Biochemist: How can a small helical binder cover the greasy side chains of a protein surface while satisfying the charges and backbone groups among them? The target is the bacterial CRISPR-associated endoribonuclease Cas2.

Its sequence: MRLIVFFDLPVVKKRDRQEYQKFRRFLINDGYNMIQFSVYSRICNGIDGVNKHIARLNNNLPPRGSVRFLQVTEKQYSEMKFLVGSQKPQEKIIKATQLSIF

The starting 83-residue minibinder: SEEEALEGALRVMQAAMPLLDHAVRGYKRTDDPGERRLYLQNAEAVISFLEAKMRRPRLRERFPEFGEVAERAKRVLEEKAAQ

Here is the predicted structure of the unmutated complex.
């Protein structure tokens, strides 16, 4: 199982930038890796691992902004287009107009 | 600046598009109830994120396509659930 966390946080004010860096440090220290701009993932060991890291995420949310997460199996993760053959997330960004087929 | 904040929001919404695409396509394709629940939860998480962004008038005016994608994704999920 993997957790994928994605977020949009304010960065205009100094306090906002401090909270942004604090949240990023939390994710890195909790075992997440950046896969795209503001998109992070980590491997979790079973459902207990997933629940543990969700609880830690909820206890470390920044005061402002949007934070969301996804739960995926390793098979589902391997099928995601943005991860194939690259560590640079911007190479896999898909525009909204390109998703009209679903 | 305000323009930089709009660009940052755009980058995150664009980064969320592969996540939405994967979840919606997976929801339509899978026969496994457990996988279907995860695909649905994941699609709903991205849709909720996009809807929250579209409540900001400047984002809605500047980048309305993300609201349109969220609405289309909701219709696709509802149509599949009715089958």
């Amino acid at each position: 199982m993997r957790l994928i966390v994605f977020f949009d946080l304010p960065v205009v004010k100094k306090r906002d930038r401090q909270e942004y860096q604090k949240f990023r440090r939390f994710l890195i220290n909790d075992g997440y890796n950046m896969i795209q701009f503001s998109v992070y993932s980590r491997i979790c060991n079973g459902i207990d691992g997933v629940n543990k890291h969700i609880a830690r995420l909820n206890n470390n949310l920044p005061p402002r902004g949007s934070v969301r997460f996804l739960q995926v199996t390793e098979k589902q993760y391997s099928e995601m287009k943005f991860l194939v053959g690259s560590q640079k997330p911007q190479e896999k960004i898909i525009k909204a107009t390109q998703l009209s087929i679903f | 600046s305000e323009e930089e904040a709009l660009e940052g929001a755009l980058r995150v919404m664009q980064a969320a598009m592969p996540l939405l695409d994967h979840a919606v396509r997976g929801y339509k394709r899978t026969d496994d109830p457990g996988e279907r629940r995860l695909y649905l939860q994941n699609a709903e998480a991205v849709i909720s994120f996009l809807e929250a962004k579209m409540r900001r008038p400047r984002l809605r005016e500047r980048f309305p396509e993300f609201g349109e994608v969220a609405e289309r994704a909701k219709r696709v999920l509802e149509e599949k659930a009715a089958q």

Structural biologist: The site combines strands, helices and an aromatic tail, so shape and polarity both need matching. All structures and outcomes here are computed, and none comes from an assay. Each mutant is compared with the reference, the best design so far.

Biochemist: Take glutamine in place of the binder's His22, in helix 1.

Structural biologist: The histidine lies against the target's Gln76, Glu79 and Met80, hydrogen bonding to the Gln76 backbone. The mutant ranks worse. Glutamine keeps only Met80, and binder Lys53 loses its hydrogen bond to target Ser66. The ring probably combines packing and bonding in a way the flexible amide cannot.

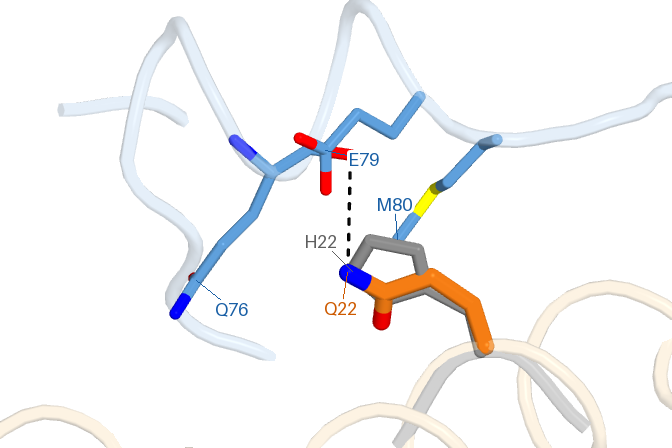
Glutamine in place of binder His22, near target Gln76, Glu79 and Met80, with the old side chain gray, the new one orange and the target's residues blue. Throughout, dashed lines are the polar contacts of just the one model drawn; the text follows the consensus of the predictions, so the two can differ.

Biochemist: What about alanine in place of Met17 and phenylalanine in place of Lys53?

Structural biologist: Met17 has no persistent target contact; Lys53, in helix 2, pairs with the target's Asp8 and hydrogen bonds to its Ser66. The pair is expected to hurt badly, leaving no reliable binding mode. Phenylalanine cannot form that salt bridge, but either substitution could be responsible.

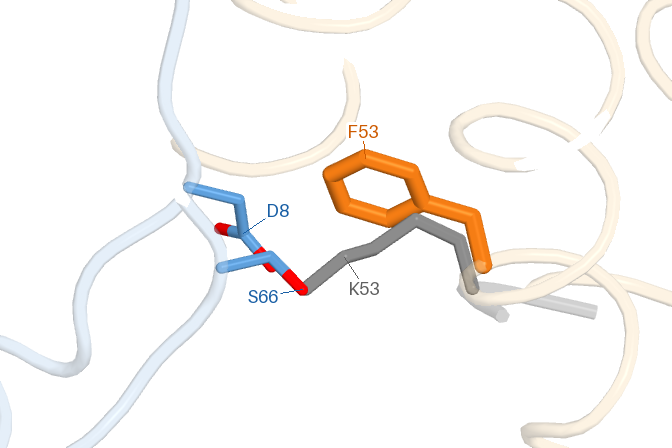
Phenylalanine in place of binder Lys53, with target Asp8 and Ser66.

Biochemist: Isoleucine in place of Leu20, with leucine in place of Glu35?

Structural biologist: Leu20 rests on the target's terminal Phe102, while Glu35, in helix 2, grazes its Gln76. The predicted effect is strongly negative, and the binder's placement becomes uncertain. Isoleucine's branching might fit poorly, though this mutant cannot separate that from losing the acid.

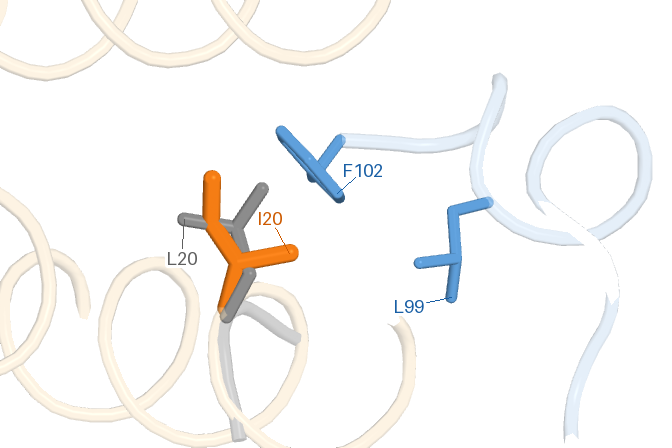
Isoleucine in place of binder Leu20, overlaid on the reference pose, with target Leu99 and Phe102.

Biochemist: And glutamine in place of Glu35, alone?

Structural biologist: That removes the charge beside target Gln76 while preserving the shape. It ranks far worse, with no dependable docking. So faint a contact doesn't explain this, but both replacements tried here are neutral, so the charge may matter.

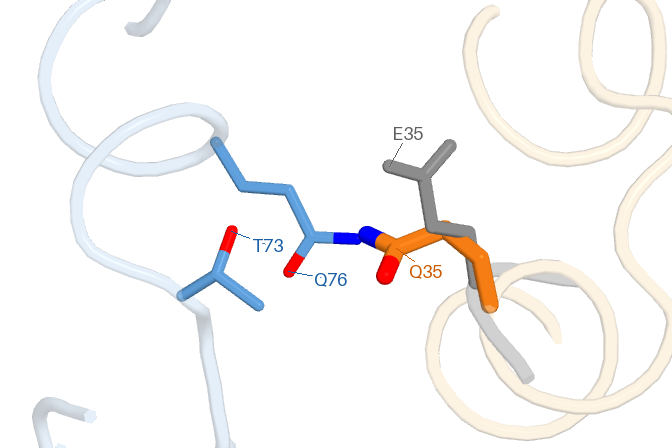
Glutamine in place of binder Glu35, overlaid on the reference pose, with target Thr73 and Gln76.

Biochemist: How does lysine in place of Met17 fare?

Structural biologist: This helix 1 methionine has no regular partner on the target. The substitution is predicted to destabilize the complex severely, and no clear arrangement emerges. Contacts offer no explanation; perhaps hydrophobic bulk is needed here, which both lysine and the earlier alanine would compromise.

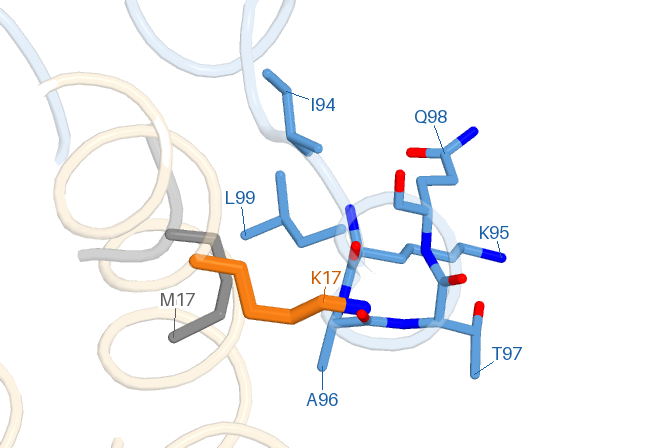
Lysine in place of binder Met17, overlaid on the reference pose, with target residues Ile94 through Leu99.

Biochemist: Consider tryptophan in place of Asp21 and isoleucine in place of Asn42.

Structural biologist: Asp21 only brushes the target's Phe102. Asn42, in helix 2, sits against its Leu70 and hydrogen bonds to its Gln71 backbone. Together they are expected to reduce affinity sharply, and the docking is unresolved. Isoleucine cannot make that bond and tryptophan may crowd the tail, but neither is isolated.

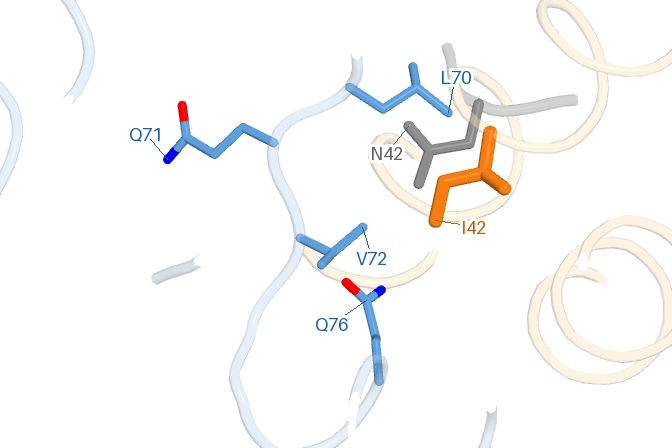
Isoleucine in place of binder Asn42, with target Leu70, Gln71, Val72 and Gln76.

Biochemist: Glycine in place of Ala9, plus phenylalanine in place of Glu65?

Structural biologist: Ala9 skims the target's Asp8; Glu65, in helix 4, has no lasting contact. The predicted effect is negative. Phenylalanine reaches target Ala96, but glycine has no stable partner, binder Val12 leaves target Phe7, and binder Lys53 loses its bond to target Ser66. Glycine may loosen helix 1, although blame could lie with either.

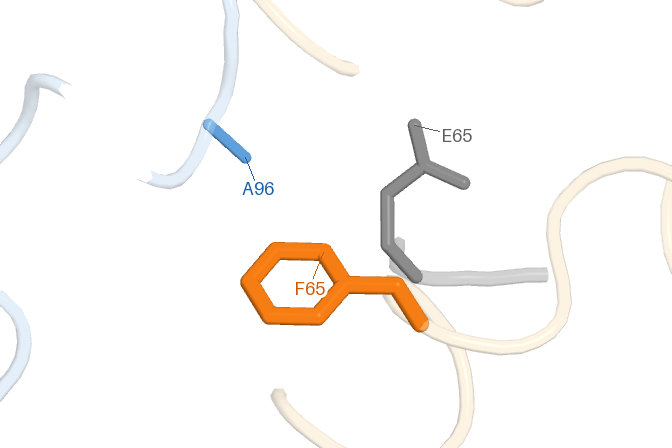
Phenylalanine in place of binder Glu65, with target Ala96.

Biochemist: What does arginine in place of Tyr39 do?

Structural biologist: This helix 2 ring leans on the target's Gln76. The mutant ranks much worse and finds no convincing position. A flat aromatic face probably suits this spot, even with the target's acidic Glu79 nearby.

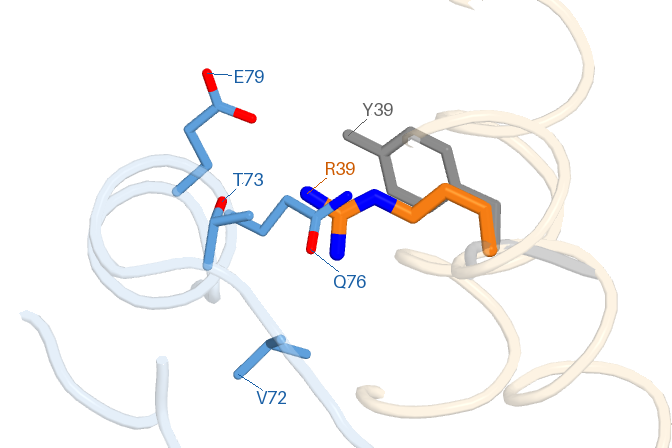
Arginine in place of binder Tyr39, overlaid on the reference pose, with target Val72, Thr73, Gln76 and Glu79.

Biochemist: Valine in place of Pro18, together with arginine in place of Lys53?

Structural biologist: Pro18, in helix 1, lightly touches the target's Phe82, and Lys53 engages its Asp8 and Ser66. The combination is expected to hurt greatly, with no trustworthy complex. Arginine preserves the charge, so altered helix geometry or side-chain shape may be involved; the two remain confounded.

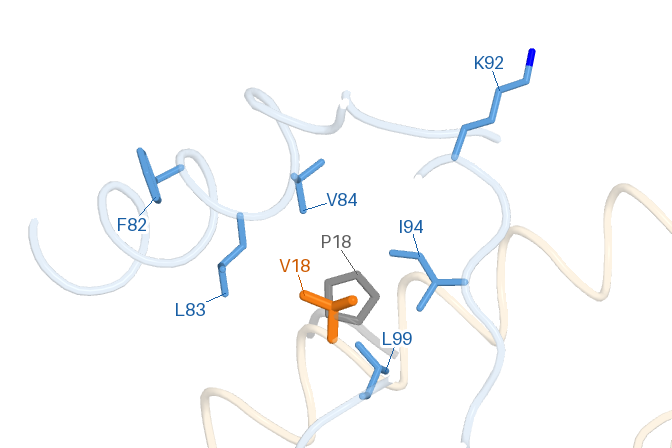
Valine in place of binder Pro18, with surrounding target residues including Phe82, Leu83 and Ile94.

Biochemist: Glutamine in place of Ala45?

Structural biologist: This helix 2 alanine hardly reaches the target's Phe6, Arg68, Phe69 and Leu70. The substitution is expected to enhance affinity, and the mutant becomes the reference. Glutamine lies against Phe69 and Leu70 and hydrogen bonds to the Phe69 backbone, while binder Arg25 gains contact with target Phe102. The longer side chain apparently bridges a gap to satisfy the strand's backbone.

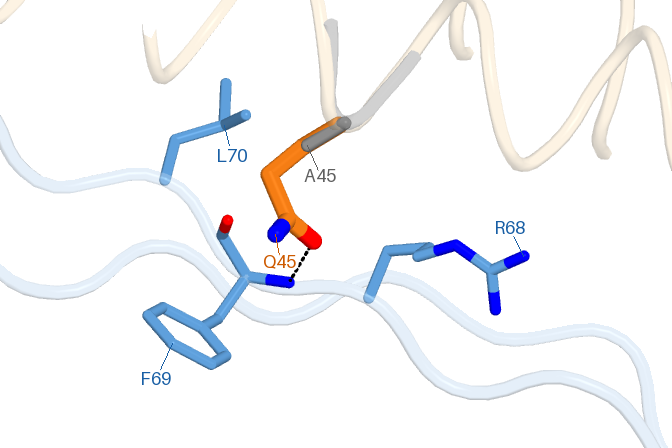
Glutamine in place of binder Ala45, with target Arg68, Phe69 and Leu70.

Biochemist: And alanine in place of Pro18?

Structural biologist: In this reference, the proline has no consistent target contact. The predicted effect is heavily negative, with the binding mode undefined. Contacts don't account for it. Proline may shape helix 1 for this surface, which would also fit the valine-containing mutant.

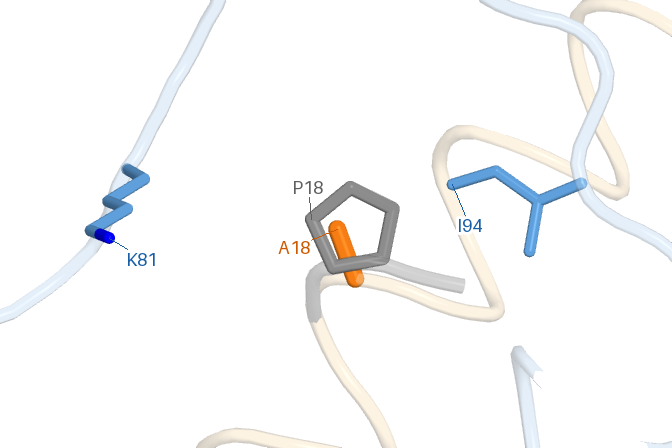
Alanine in place of binder Pro18, with target Lys81 and Ile94.

Biochemist: What about glutamate in place of Ala52?

Structural biologist: Ala52, in helix 2, just grazes the target's Arg68. This is predicted to stabilize the complex and is carried forward. Glutamate forms a salt bridge with Arg68 and a hydrogen bond to target Ser66. Binder Tyr39 gains a bond to target Glu79, although binder Leu19 leaves target Met80 and binder Arg25 releases the tail. The charge pairing probably outweighs those losses.

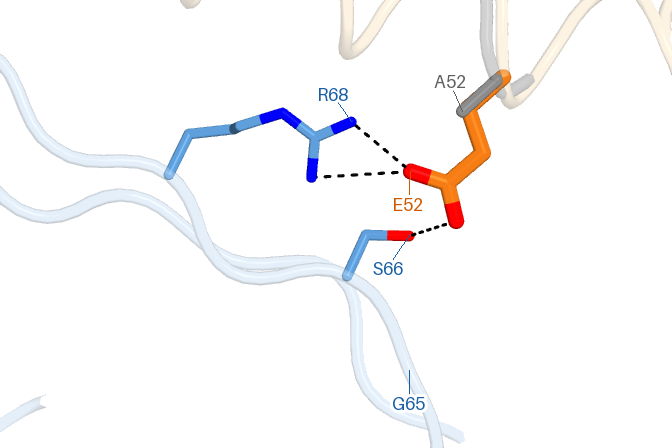
Glutamate in place of binder Ala52, with target Gly65, Ser66 and Arg68.

Biochemist: Tryptophan in place of Leu19?

Structural biologist: This helix 1 leucine nestles against the target's Phe6 and Leu70. The mutant ranks far worse, and its placement is unreliable. The indole is probably too large for this hydrophobic patch.

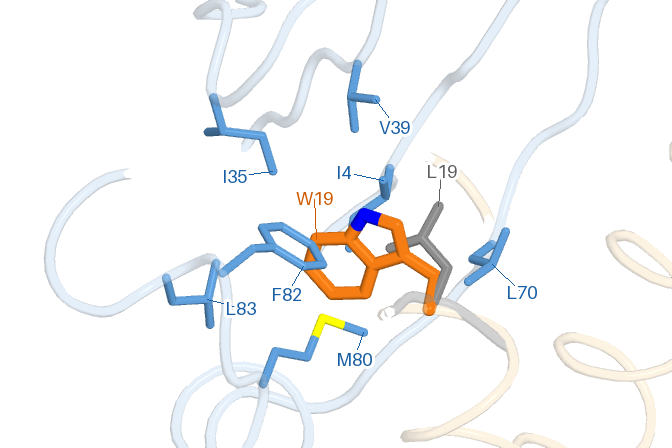
Tryptophan in place of binder Leu19, overlaid on the reference pose, with target residues including Ile4, Leu70, Met80 and Phe82.

Biochemist: How about tyrosine in place of Val69?

Structural biologist: The valine, in helix 4, touches the target's Ala96. The predicted effect is roughly neutral, so the reference stays. Tyrosine contacts target Ala96 and Thr97 and hydrogen bonds to their backbone. Binder Leu19 regains target Met80, but binder Tyr39 loses its bond to target Glu79. The new bonds may merely replace bonds to water.

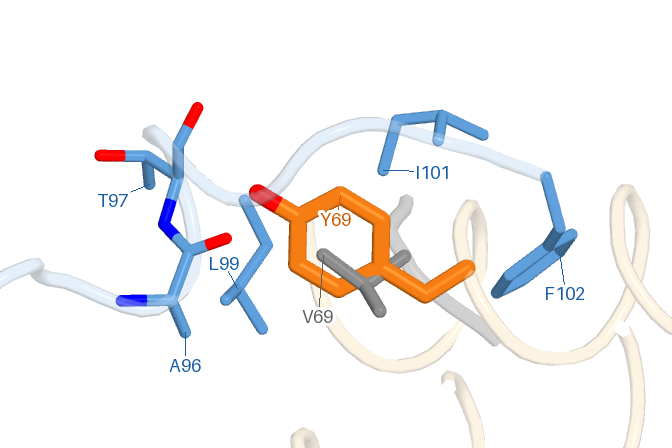
Tyrosine in place of binder Val69, with target residues including Ala96, Thr97 and Phe102.

Biochemist: Glycine in place of Ser48?

Structural biologist: This helix 2 serine hydrogen bonds to the target's Arg68. The mutant ranks about the same and is not kept. Glycine bonds to Arg68 through its backbone, while binder Gln14 and Gln45 gain packing on target Ile94 and Leu70, respectively. The hydroxyl seems dispensable.

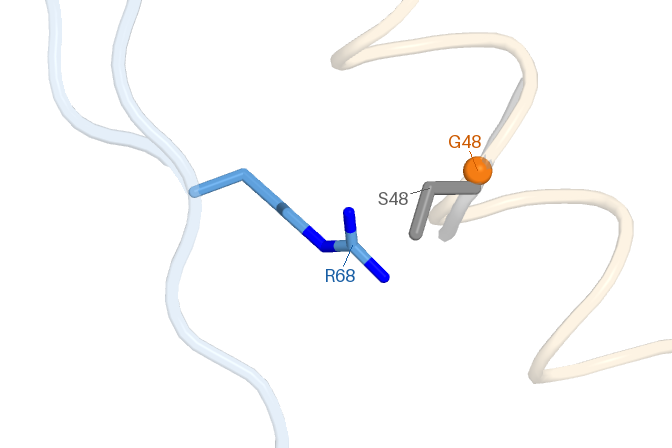
Glycine in place of binder Ser48, with target Arg68.

Biochemist: Phenylalanine in place of Arg11, and glutamine in place of Ala73?

Structural biologist: Arg11, in helix 1, lies along the target's Phe37; Ala73, in helix 4, meets its Phe102. The pair is predicted to destabilize the complex greatly, leaving no credible docking. Glutamine may crowd Phe102, or the new ring may suit Phe37 less well than arginine does.

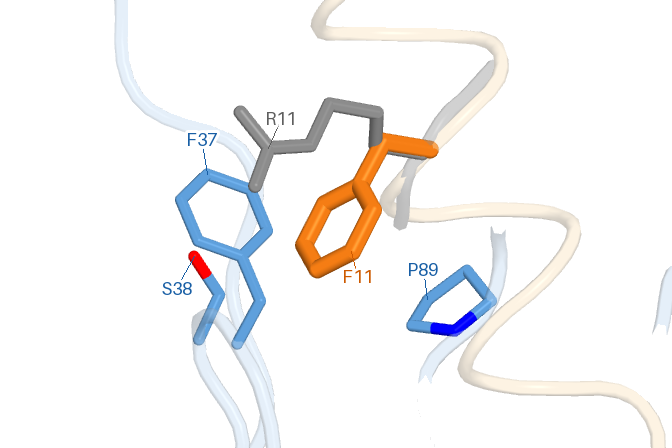
Phenylalanine in place of binder Arg11, overlaid on the reference pose, with target Phe37, Ser38 and Pro89.

Biochemist: Alanine in place of Ser1, with proline in place of Tyr39?

Structural biologist: The terminal serine scarcely touches the target's Val12. Tyr39 rests on its Gln76 and bonds to its Glu79. This is expected to reduce affinity steeply, and no settled complex appears. Proline is the likelier cause, since it removes the ring, as arginine did, and can disrupt a helix, but it isn't isolated.

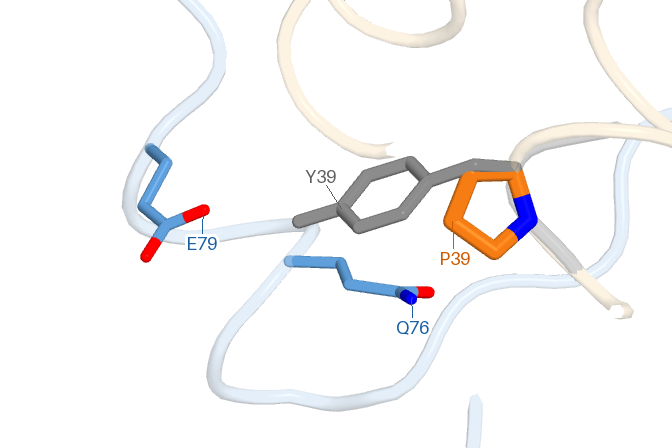
Proline in place of binder Tyr39, overlaid on the reference pose, with target Gln76 and Glu79.

Biochemist: Glutamate in place of Ala5, and tyrosine in place of Phe49?

Structural biologist: Ala5, in helix 1, has no sustained contact. Phe49, in helix 2, covers the target's Phe6, Asp8, Ser66 and Arg68. The pair is expected to help, and both are kept. Glutamate touches target Val12; tyrosine retains the ring's contacts and hydrogen bonds to Asp8. Binder Gln14 gains a bond to the target's Lys92 backbone, though binder Arg11 approaches that like charge, and binder Tyr39 and Lys53 lose their bonds to target Glu79 and Ser66. The hydroxyl plausibly suits this half-polar patch, but credit cannot be divided.

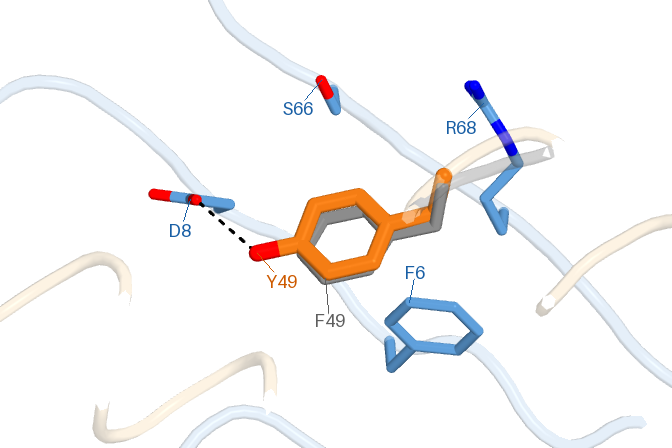
Tyrosine in place of binder Phe49, with target Phe6, Asp8, Ser66 and Arg68.

Biochemist: Which design comes out best overall?

Structural biologist: That one, carrying Glu5, Gln45, Tyr49 and Glu52. It ranks far better than the start, with a confidently predicted interface.

Its sequence: SEEEELEGALRVMQAAMPLLDHAVRGYKRTDDPGERRLYLQNAEQVISYLEEKMRRPRLRERFPEFGEVAERAKRVLEEKAAQ

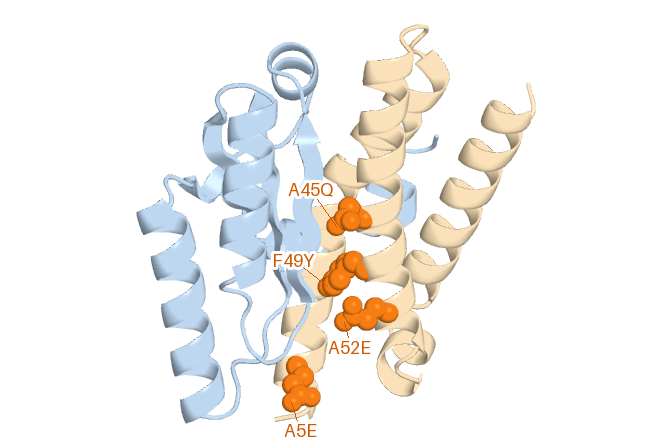
The final complex, with the target pale blue, the binder pale orange and side chains differing from the start as orange spheres.

Biochemist: So what does this target want from a binder?

Structural biologist: The predictions favor a hydrophobic center bordered by well-matched polar groups. Binder Leu19 and Val46 cover target Phe6, binder Arg11 and Val12 meet target Phe37, and binder Leu20, Val24, Ala73 and Val76 surround target Phe102. Binder His22 and Tyr39 present rings to target Gln76.

Along helix 2, they favor amides at 42 and 45 for the target's backbone, an acid at 52 for its Arg68, and lysine at 53 and probably tyrosine at 49 for its Asp8. Binder positions 48 and 69 tolerate the changes tried, without predicted gain. They disfavor tryptophan-sized bulk at 19, losing the rings at 22 or 39, and replacing binder Met17, Pro18 or Glu35, which appear to matter more than their sparse contacts suggest.